# Side-chain replacements in a minibinder for Yersinia p37

The starting design is a helical, 87-residue minibinder modelled against the putative tail fiber assembly protein p37 from Yersinia.

Target sequence: MKALFSPKLITFIPENMVVDGSYSHNITDSLIAVTDEELATYWRQNSPDGKTLGVVDGRPIWVNLPLPLHEELVLGSSTKKSQLKADADSEIDWRQDAVDAEEANKKEISALAAWRKYRIALMRIDVSHMPITWPIKPE

Starting design: SSEILEKKKKELIEKFGKKVKKRGGVSTPETVREIFQFLVDIRAEEGLTKKEAEEFVKSVIREMAKNRYLYKAAKKLKKLYDFLMSR

Structure prediction before any mutation:
Amino acid sequence: MKALFSPKLITFIPENMVVDGSYSHNITDSLIAVTDEELATYWRQNSPDGKTLGVVDGRPIWVNLPLPLHEELVLGSSTKKSQLKADADSEIDWRQDAVDAEEANKKEISALAAWRKYRIALMRIDVSHMPITWPIKPE
Amino acid sequence: SSEILEKKKKELIEKFGKKVKKRGGVSTPETVREIFQFLVDIRAEEGLTKKEAEEFVKSVIREMAKNRYLYKAAKKLKKLYDFLMSR
Repeated sequence: MKALFSPKLITFIPENMVVDGSYSHNITDSLIAVTDEELATYWRQNSPDGKTLGVVDGRPIWVNLPLPLHEELVLGSSTKKSQLKADADSEIDWRQDAVDAEEANKKEISALAAWRKYRIALMRIDVSHMPITWPIKPE
Repeated sequence: SSEILEKKKKELIEKFGKKVKKRGGVSTPETVREIFQFLVDIRAEEGLTKKEAEEFVKSVIREMAKNRYLYKAAKKLKKLYDFLMSR
């Protein structure tokens, strides 16, 4: 099967889908023919590490992944920290309830201590200071 | 068949959910483009008509919108798909 390449979308479109009205003319008018070597290299192929499909001189080529802005990385890490804290809170809360009811077994008491230590480590992470070493979840 | 499409939908959600999770929940334009390419390729592999492909893509977007890692990508993909597939 053959495909055409869209420099605008950085996407390969199978030829049969070009002519069947699946896409707007604004897109189909910009499609270019590519060589068999380009198809074998870039279409349905995993990119090399640190690379993504891009366009140079109108041709498909592996390009370096854009680096995220510092602020985007901080937001992503802050989101992860919040989710990990919520997980730890949940694991602690029910085990603390079991302790308070005098129904906790030795395994639950040991796990409660591990989750509390984990949560303390999480709360000490400064998400604006990279690289971040995430503590390993108990269990 | 419907069973194959459900399997491919689950594969897409797992693959790209893991990718976004590894990046701390950051969805990028490259991720949306890769999902779009994946959908184009599924249509070609399964021989879907335009109407069948539209229904499948809607189903995929609905599942992405329920996923904590893909819901932002779902909005961007819907806009891209509506732009590209509408006349």

The binder's second helix supplies most of the interface. Its R33, F36, Q37 and V40 lie along the target strand from I10 to P14, while its D41 and R43 form salt bridges with target R44 and D20, respectively. From the fourth helix, binder L84 and M85 reach the area around target L9 and Y23.

All structures here are computed, and every binding verdict comes from a prediction about the interface rather than a measurement.

## 1. Q37I

Would swapping the starting design for the Q37I mutant improve predicted binding?

Prediction: No, it is a large setback. Binder Q37 rests against target T11 and F12 and hydrogen-bonds to the F12 backbone, whereas the mutant cannot be placed reliably. Isoleucine's branched, nonpolar side chain cannot make that bond, which probably contributes.

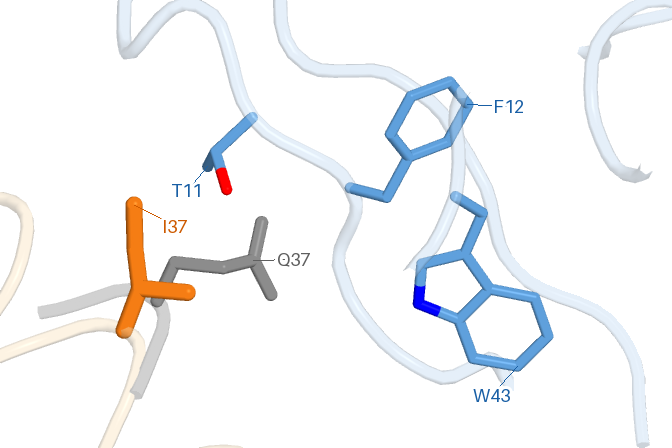
Q37I beside target T11, F12 and W43, with the old side chain gray, the new one orange and target residues blue. In every panel, a dashed line is a polar contact in that particular model; only those that persist from model to model count as bonds in the text.

## 2. R33D+S86Y

After R33D+S86Y, does modelled binding go down?

Prediction: Yes, it falls sharply. Binder R33 lies against target I10 and hydrogen-bonds to its backbone and to T52, while binder S86 only grazes target S24. No dependable bound arrangement emerges for the mutant. Either the charge reversal or the bulky tyrosine could be responsible.

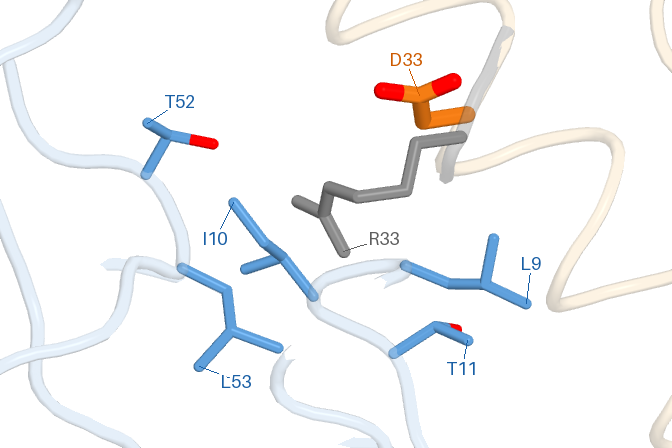
R33D near target L9, I10, T11, T52 and L53.

## 3. G24N

Does G24N reduce predicted binding?

Prediction: No, it increases it, and this mutant becomes the running best. In a binder loop, G24 brushes target G76, and N24 is just as lightly in touch with target E72. These contacts do not explain the gain.

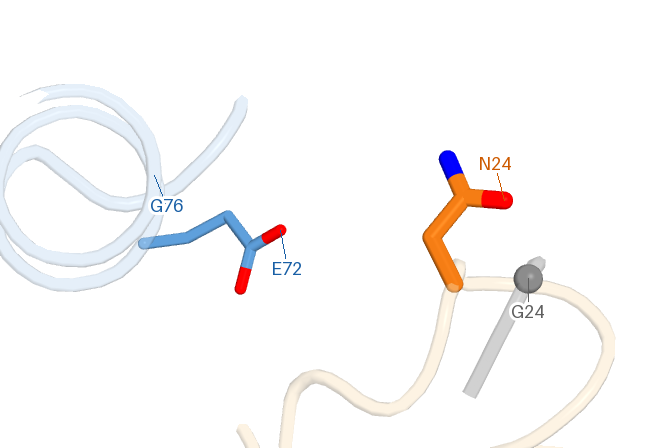
G24N with target E72 and G76.

## 4. P29E+Q37H

Would P29E+Q37H be expected to improve on the running best?

Prediction: No, it does far worse. Binder P29 has no lasting target contact, while Q37 bonds to the backbone of target F12. The mutant has no trustworthy placement. Histidine's ring may be a poor substitute for glutamine's flexible amide, although P29E could also contribute.

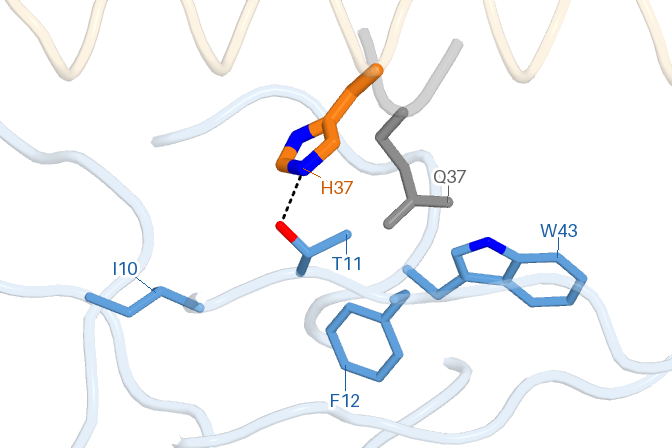
Q37H beside target I10, T11, F12 and W43.

## 5. R33I

With R33I in place, does computed binding drop?

Prediction: Yes, steeply. In the running best, binder R33 leans on target I10 without its earlier hydrogen bonds. With isoleucine, the binder's position becomes uncertain, suggesting that a hydrophobic side chain alone is not enough here.

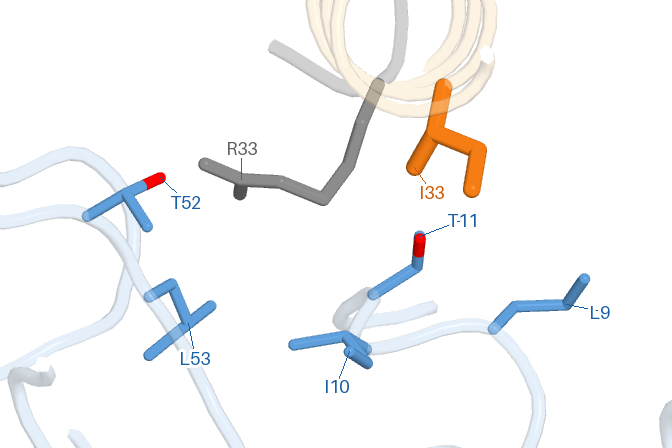
R33I among target L9, I10, T11, T52 and L53.

## 6. Q37N+F83V

Does Q37N+F83V weaken predicted binding?

Prediction: Yes, greatly. Binder Q37 bonds to target F12 and binder F83 skims target S24 and N26, but the mutant finds no convincing fit. Asparagine keeps the amide on a chain one carbon shorter, perhaps too short to reach the F12 backbone. The effect of F83V cannot be separated out.

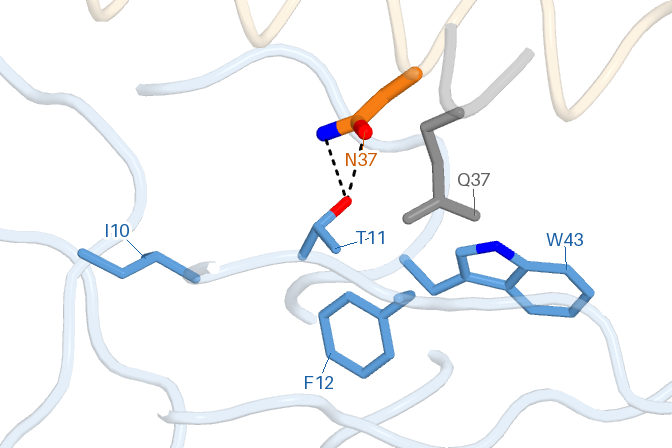
Q37N near target I10, T11, F12 and W43.

## 7. V40W+R43L

Would trading the running best for V40W+R43L help modelled binding?

Prediction: No, it is a major setback. Binder V40 sits against target P14 and M17. Binder R43 also touches M17, pairs with target D20 and hydrogen-bonds to S22. The mutant cannot be positioned with confidence. Tryptophan may crowd the site, and leucine cannot supply arginine's polar bonds, so either could be at fault.

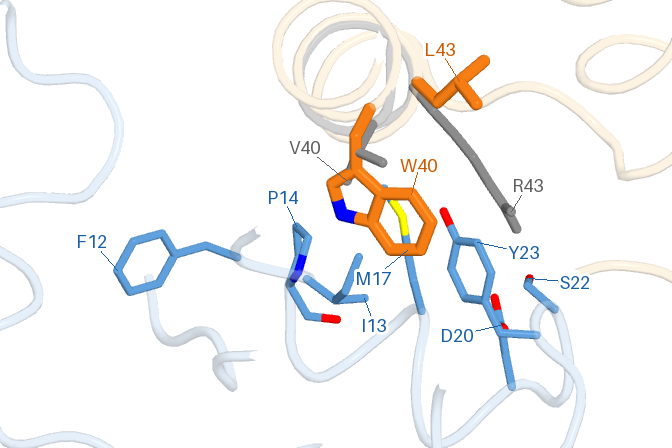
V40W+R43L laid onto the earlier design's pose, with target residues including P14, M17, D20 and S22.

## 8. S86G

After S86G, does predicted binding decline?

Prediction: No, it rises instead, and S86G joins G24N in the running best. Binder S86 makes only glancing contact with target S24 and N26, whereas the G86 backbone hydrogen-bonds to S24. Glycine's flexibility may let the tail settle there. Elsewhere, binder F36 gains contact with target I13, and binder A44 leaves target P14.

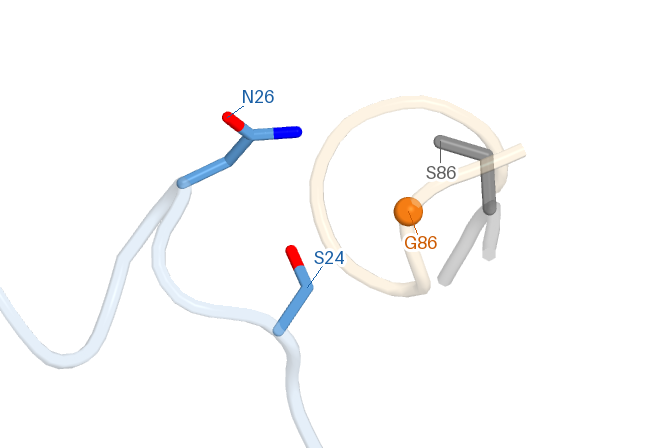
S86G with target S24 and N26.

## 9. F36E

Does F36E reduce computed binding?

Prediction: Yes, by a wide margin. The ring of binder F36 nestles against target T11, I13 and Y23, while E36 hydrogen-bonds to T11 and Y23. The new bonds apparently cannot repay the lost nonpolar packing and the cost of drawing a charge out of water.

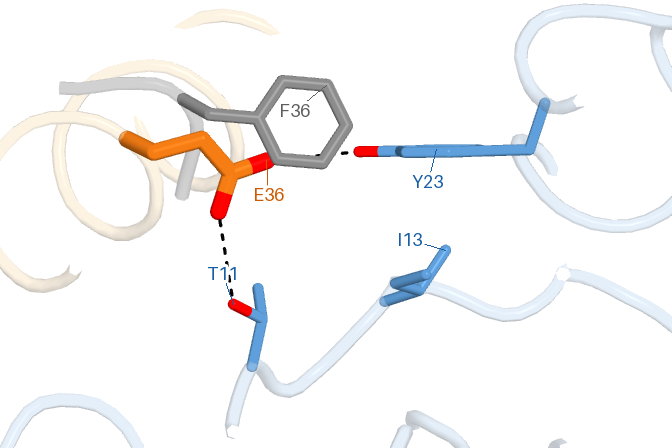
F36E among target T11, I13 and Y23.

## 10. F83S

Would adopting F83S improve predicted binding?

Prediction: No, it is a setback. Binder F83 now rests on target N26 and bonds to it through its own backbone, but S83 keeps no stable contact. The large ring may help hold this end of the fourth helix against the target.

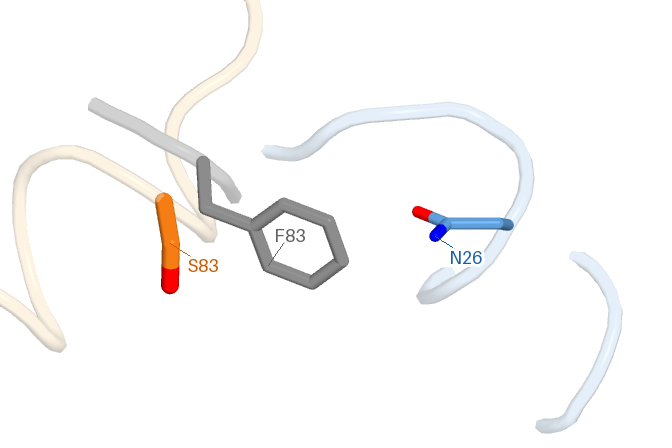
F83S beside target N26.

## 11. N24V+Q37G

Following N24V+Q37G, does modelled binding go down?

Prediction: Yes, it goes down. Binder N24 now lies against target G76, whereas V24 merely brushes target P68. Binder G37 grazes target T11 and lacks glutamine's bond to F12. That loss is a plausible cause, though neither replacement is isolated, and the contacts do not explain why this mutant suffers less than the other Q37 mutants.

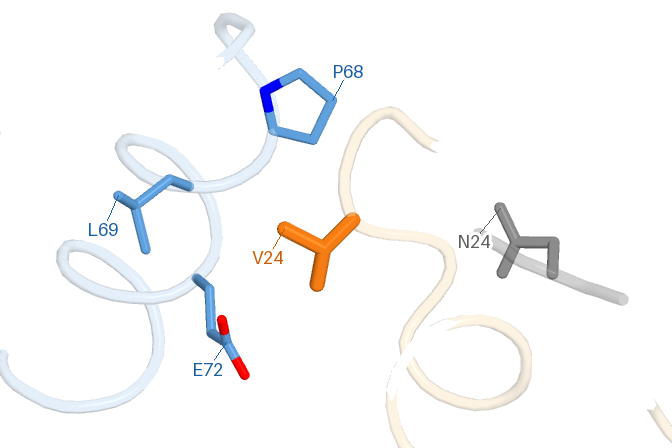
N24V near target P68, L69 and E72, with the old binder laid onto the new pose.

## 12. F83L

Does F83L lower predicted binding?

Prediction: Yes, severely. Binder L83 loses phenylalanine's contacts with target N26 and only skims S24, and the bond from binder G86 to S24 disappears too. Nonpolar character alone seems unable to replace the ring. Why leucine costs more than serine is unclear.

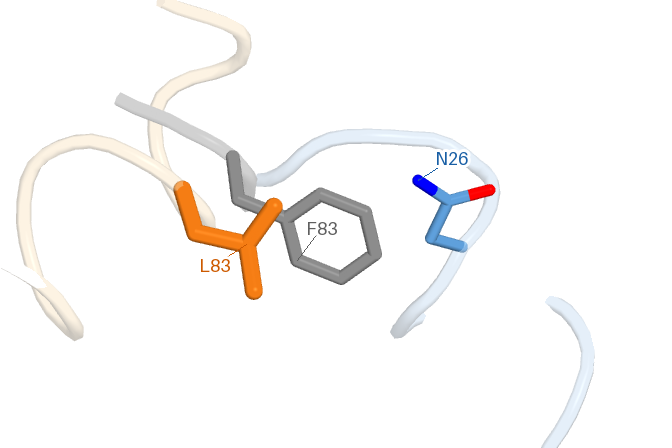
F83L beside target N26.

## 13. R43Y

Would the R43Y mutant be expected to bind better than the running best?

Prediction: No, much worse. Like arginine, binder Y43 touches target M17 and hydrogen-bonds to S22, but it loses the salt bridge with D20. This points to the positive charge as the important feature.

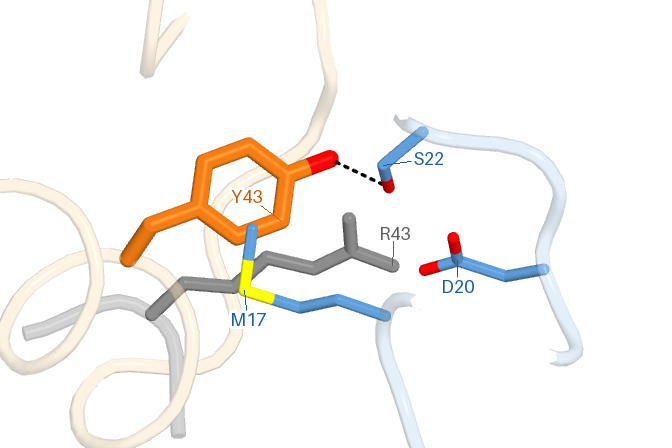
R43Y with target M17, D20 and S22.

## 14. E30A+R43A

After E30A+R43A, does computed binding fall?

Prediction: Yes, it falls a long way. Binder E30 contacts target P66, whereas A30 contacts target T52. Binder A43 keeps target M17 but loses the bonds to D20 and S22. This fits a need for the salt bridge, although E30A may share the blame.

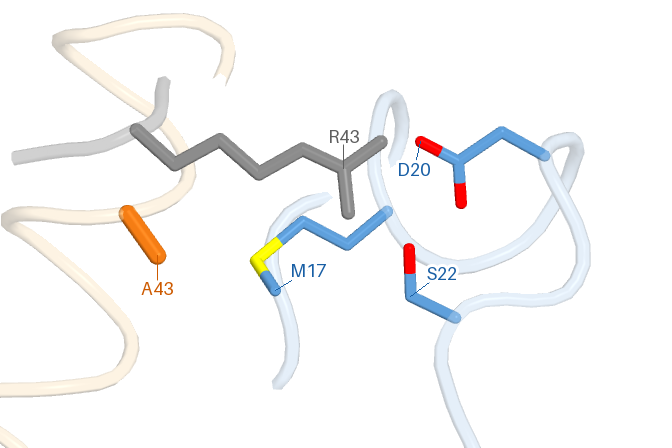
R43A with target M17, D20 and S22.

## 15. M85N

Does M85N reduce predicted binding?

Prediction: Yes, it reduces it. Binder M85 leans on target Y23, while N85 has no persistent partner, and the backbone bond from binder F83 to target N26 is also lost. A long, nonpolar side chain probably suits the tyrosine ring better than a short amide does.

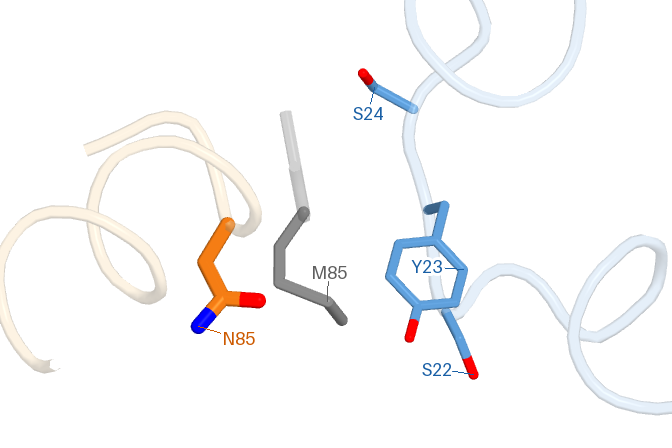
M85N near target S22, Y23 and S24.

## 16. R68P+L84A

Would swapping the running best for R68P+L84A improve modelled binding?

Prediction: Yes, it is an improvement, and both replacements are carried forward. Binder R68 has no regular target contact, but the proline replacing it meets target Q83. Binder A84 keeps leucine's contact with target L9 and the backbone-to-backbone bond with S24, while exchanging target I27 for Y23.

Elsewhere, binder N24 leaves target G76 and hydrogen-bonds to K80, and binder V26 moves from target E72 to target P68 and L73. A stiffer loop or a smaller side chain may allow this resettling, but neither replacement can be credited alone.

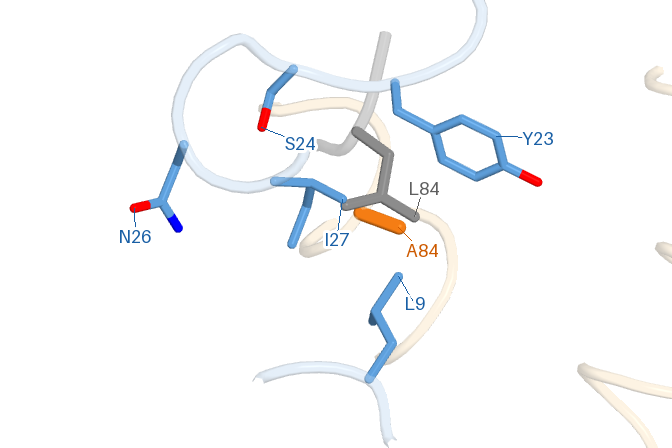
L84A among target L9, Y23, S24, N26 and I27.

## 17. R33H

With R33H, does predicted binding go down?

Prediction: No, it stays about level, and the running best keeps R33. Binder H33 preserves the contact with target I10 and adds L9, while binder P68 and Y69 lose target Q83. Histidine's flat, polar ring may stand in for arginine in a way that isoleucine and aspartate cannot.

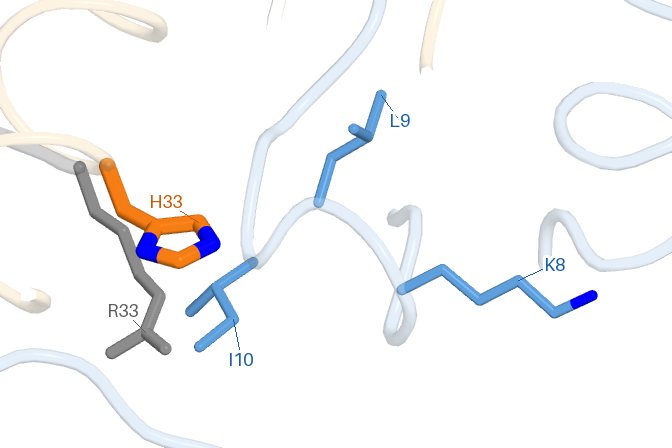
R33H beside target K8, L9 and I10.

## The overall best design

The best design carries G24N+R68P+L84A+S86G. It is predicted to bind far better than the starting design, and its interface is modelled with confidence.

Final sequence: SSEILEKKKKELIEKFGKKVKKRNGVSTPETVREIFQFLVDIRAEEGLTKKEAEEFVKSVIREMAKNPYLYKAAKKLKKLYDFAMGR

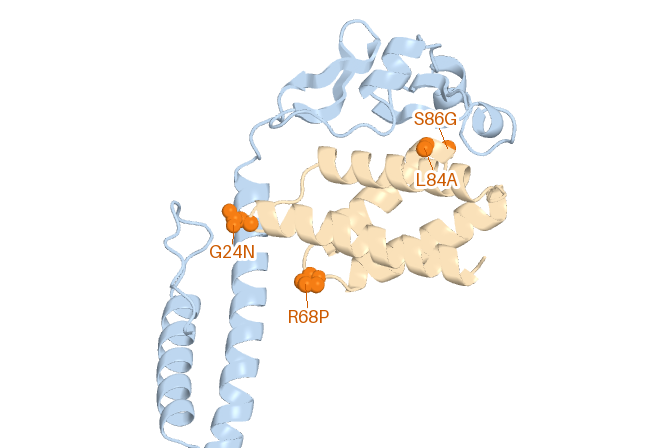
The whole final complex, with the target pale blue, the binder pale orange and side chains that differ from the start as orange spheres.

## What this target wants

The predictions favor a second helix that combines nonpolar packing with well-placed polar groups. Binder F36 offers a ring to target T11 and Y23, binder Q37 reaches the target F12 backbone with its amide, and binder R43 supplies a positive charge for target D20. Binder position 33 accepts arginine or histidine against target I10. Binder V40 on target P14 and binder D41 opposite target R44 persist, though neither is tested alone.

Near the binder's tail, the predictions favor aromatic F83, nonpolar M85 and flexible G86, even though the last two are not among the final design's steady contacts. They also favor binder N24, and binder P68 together with A84, a combination that brings the binder's loops against the target helix around K80 and Q83.

The clearest changes to avoid in the binder are isoleucine at 33 or 37, glutamate at 36, loss of the charge at 43, serine or leucine at 83, and asparagine at 85.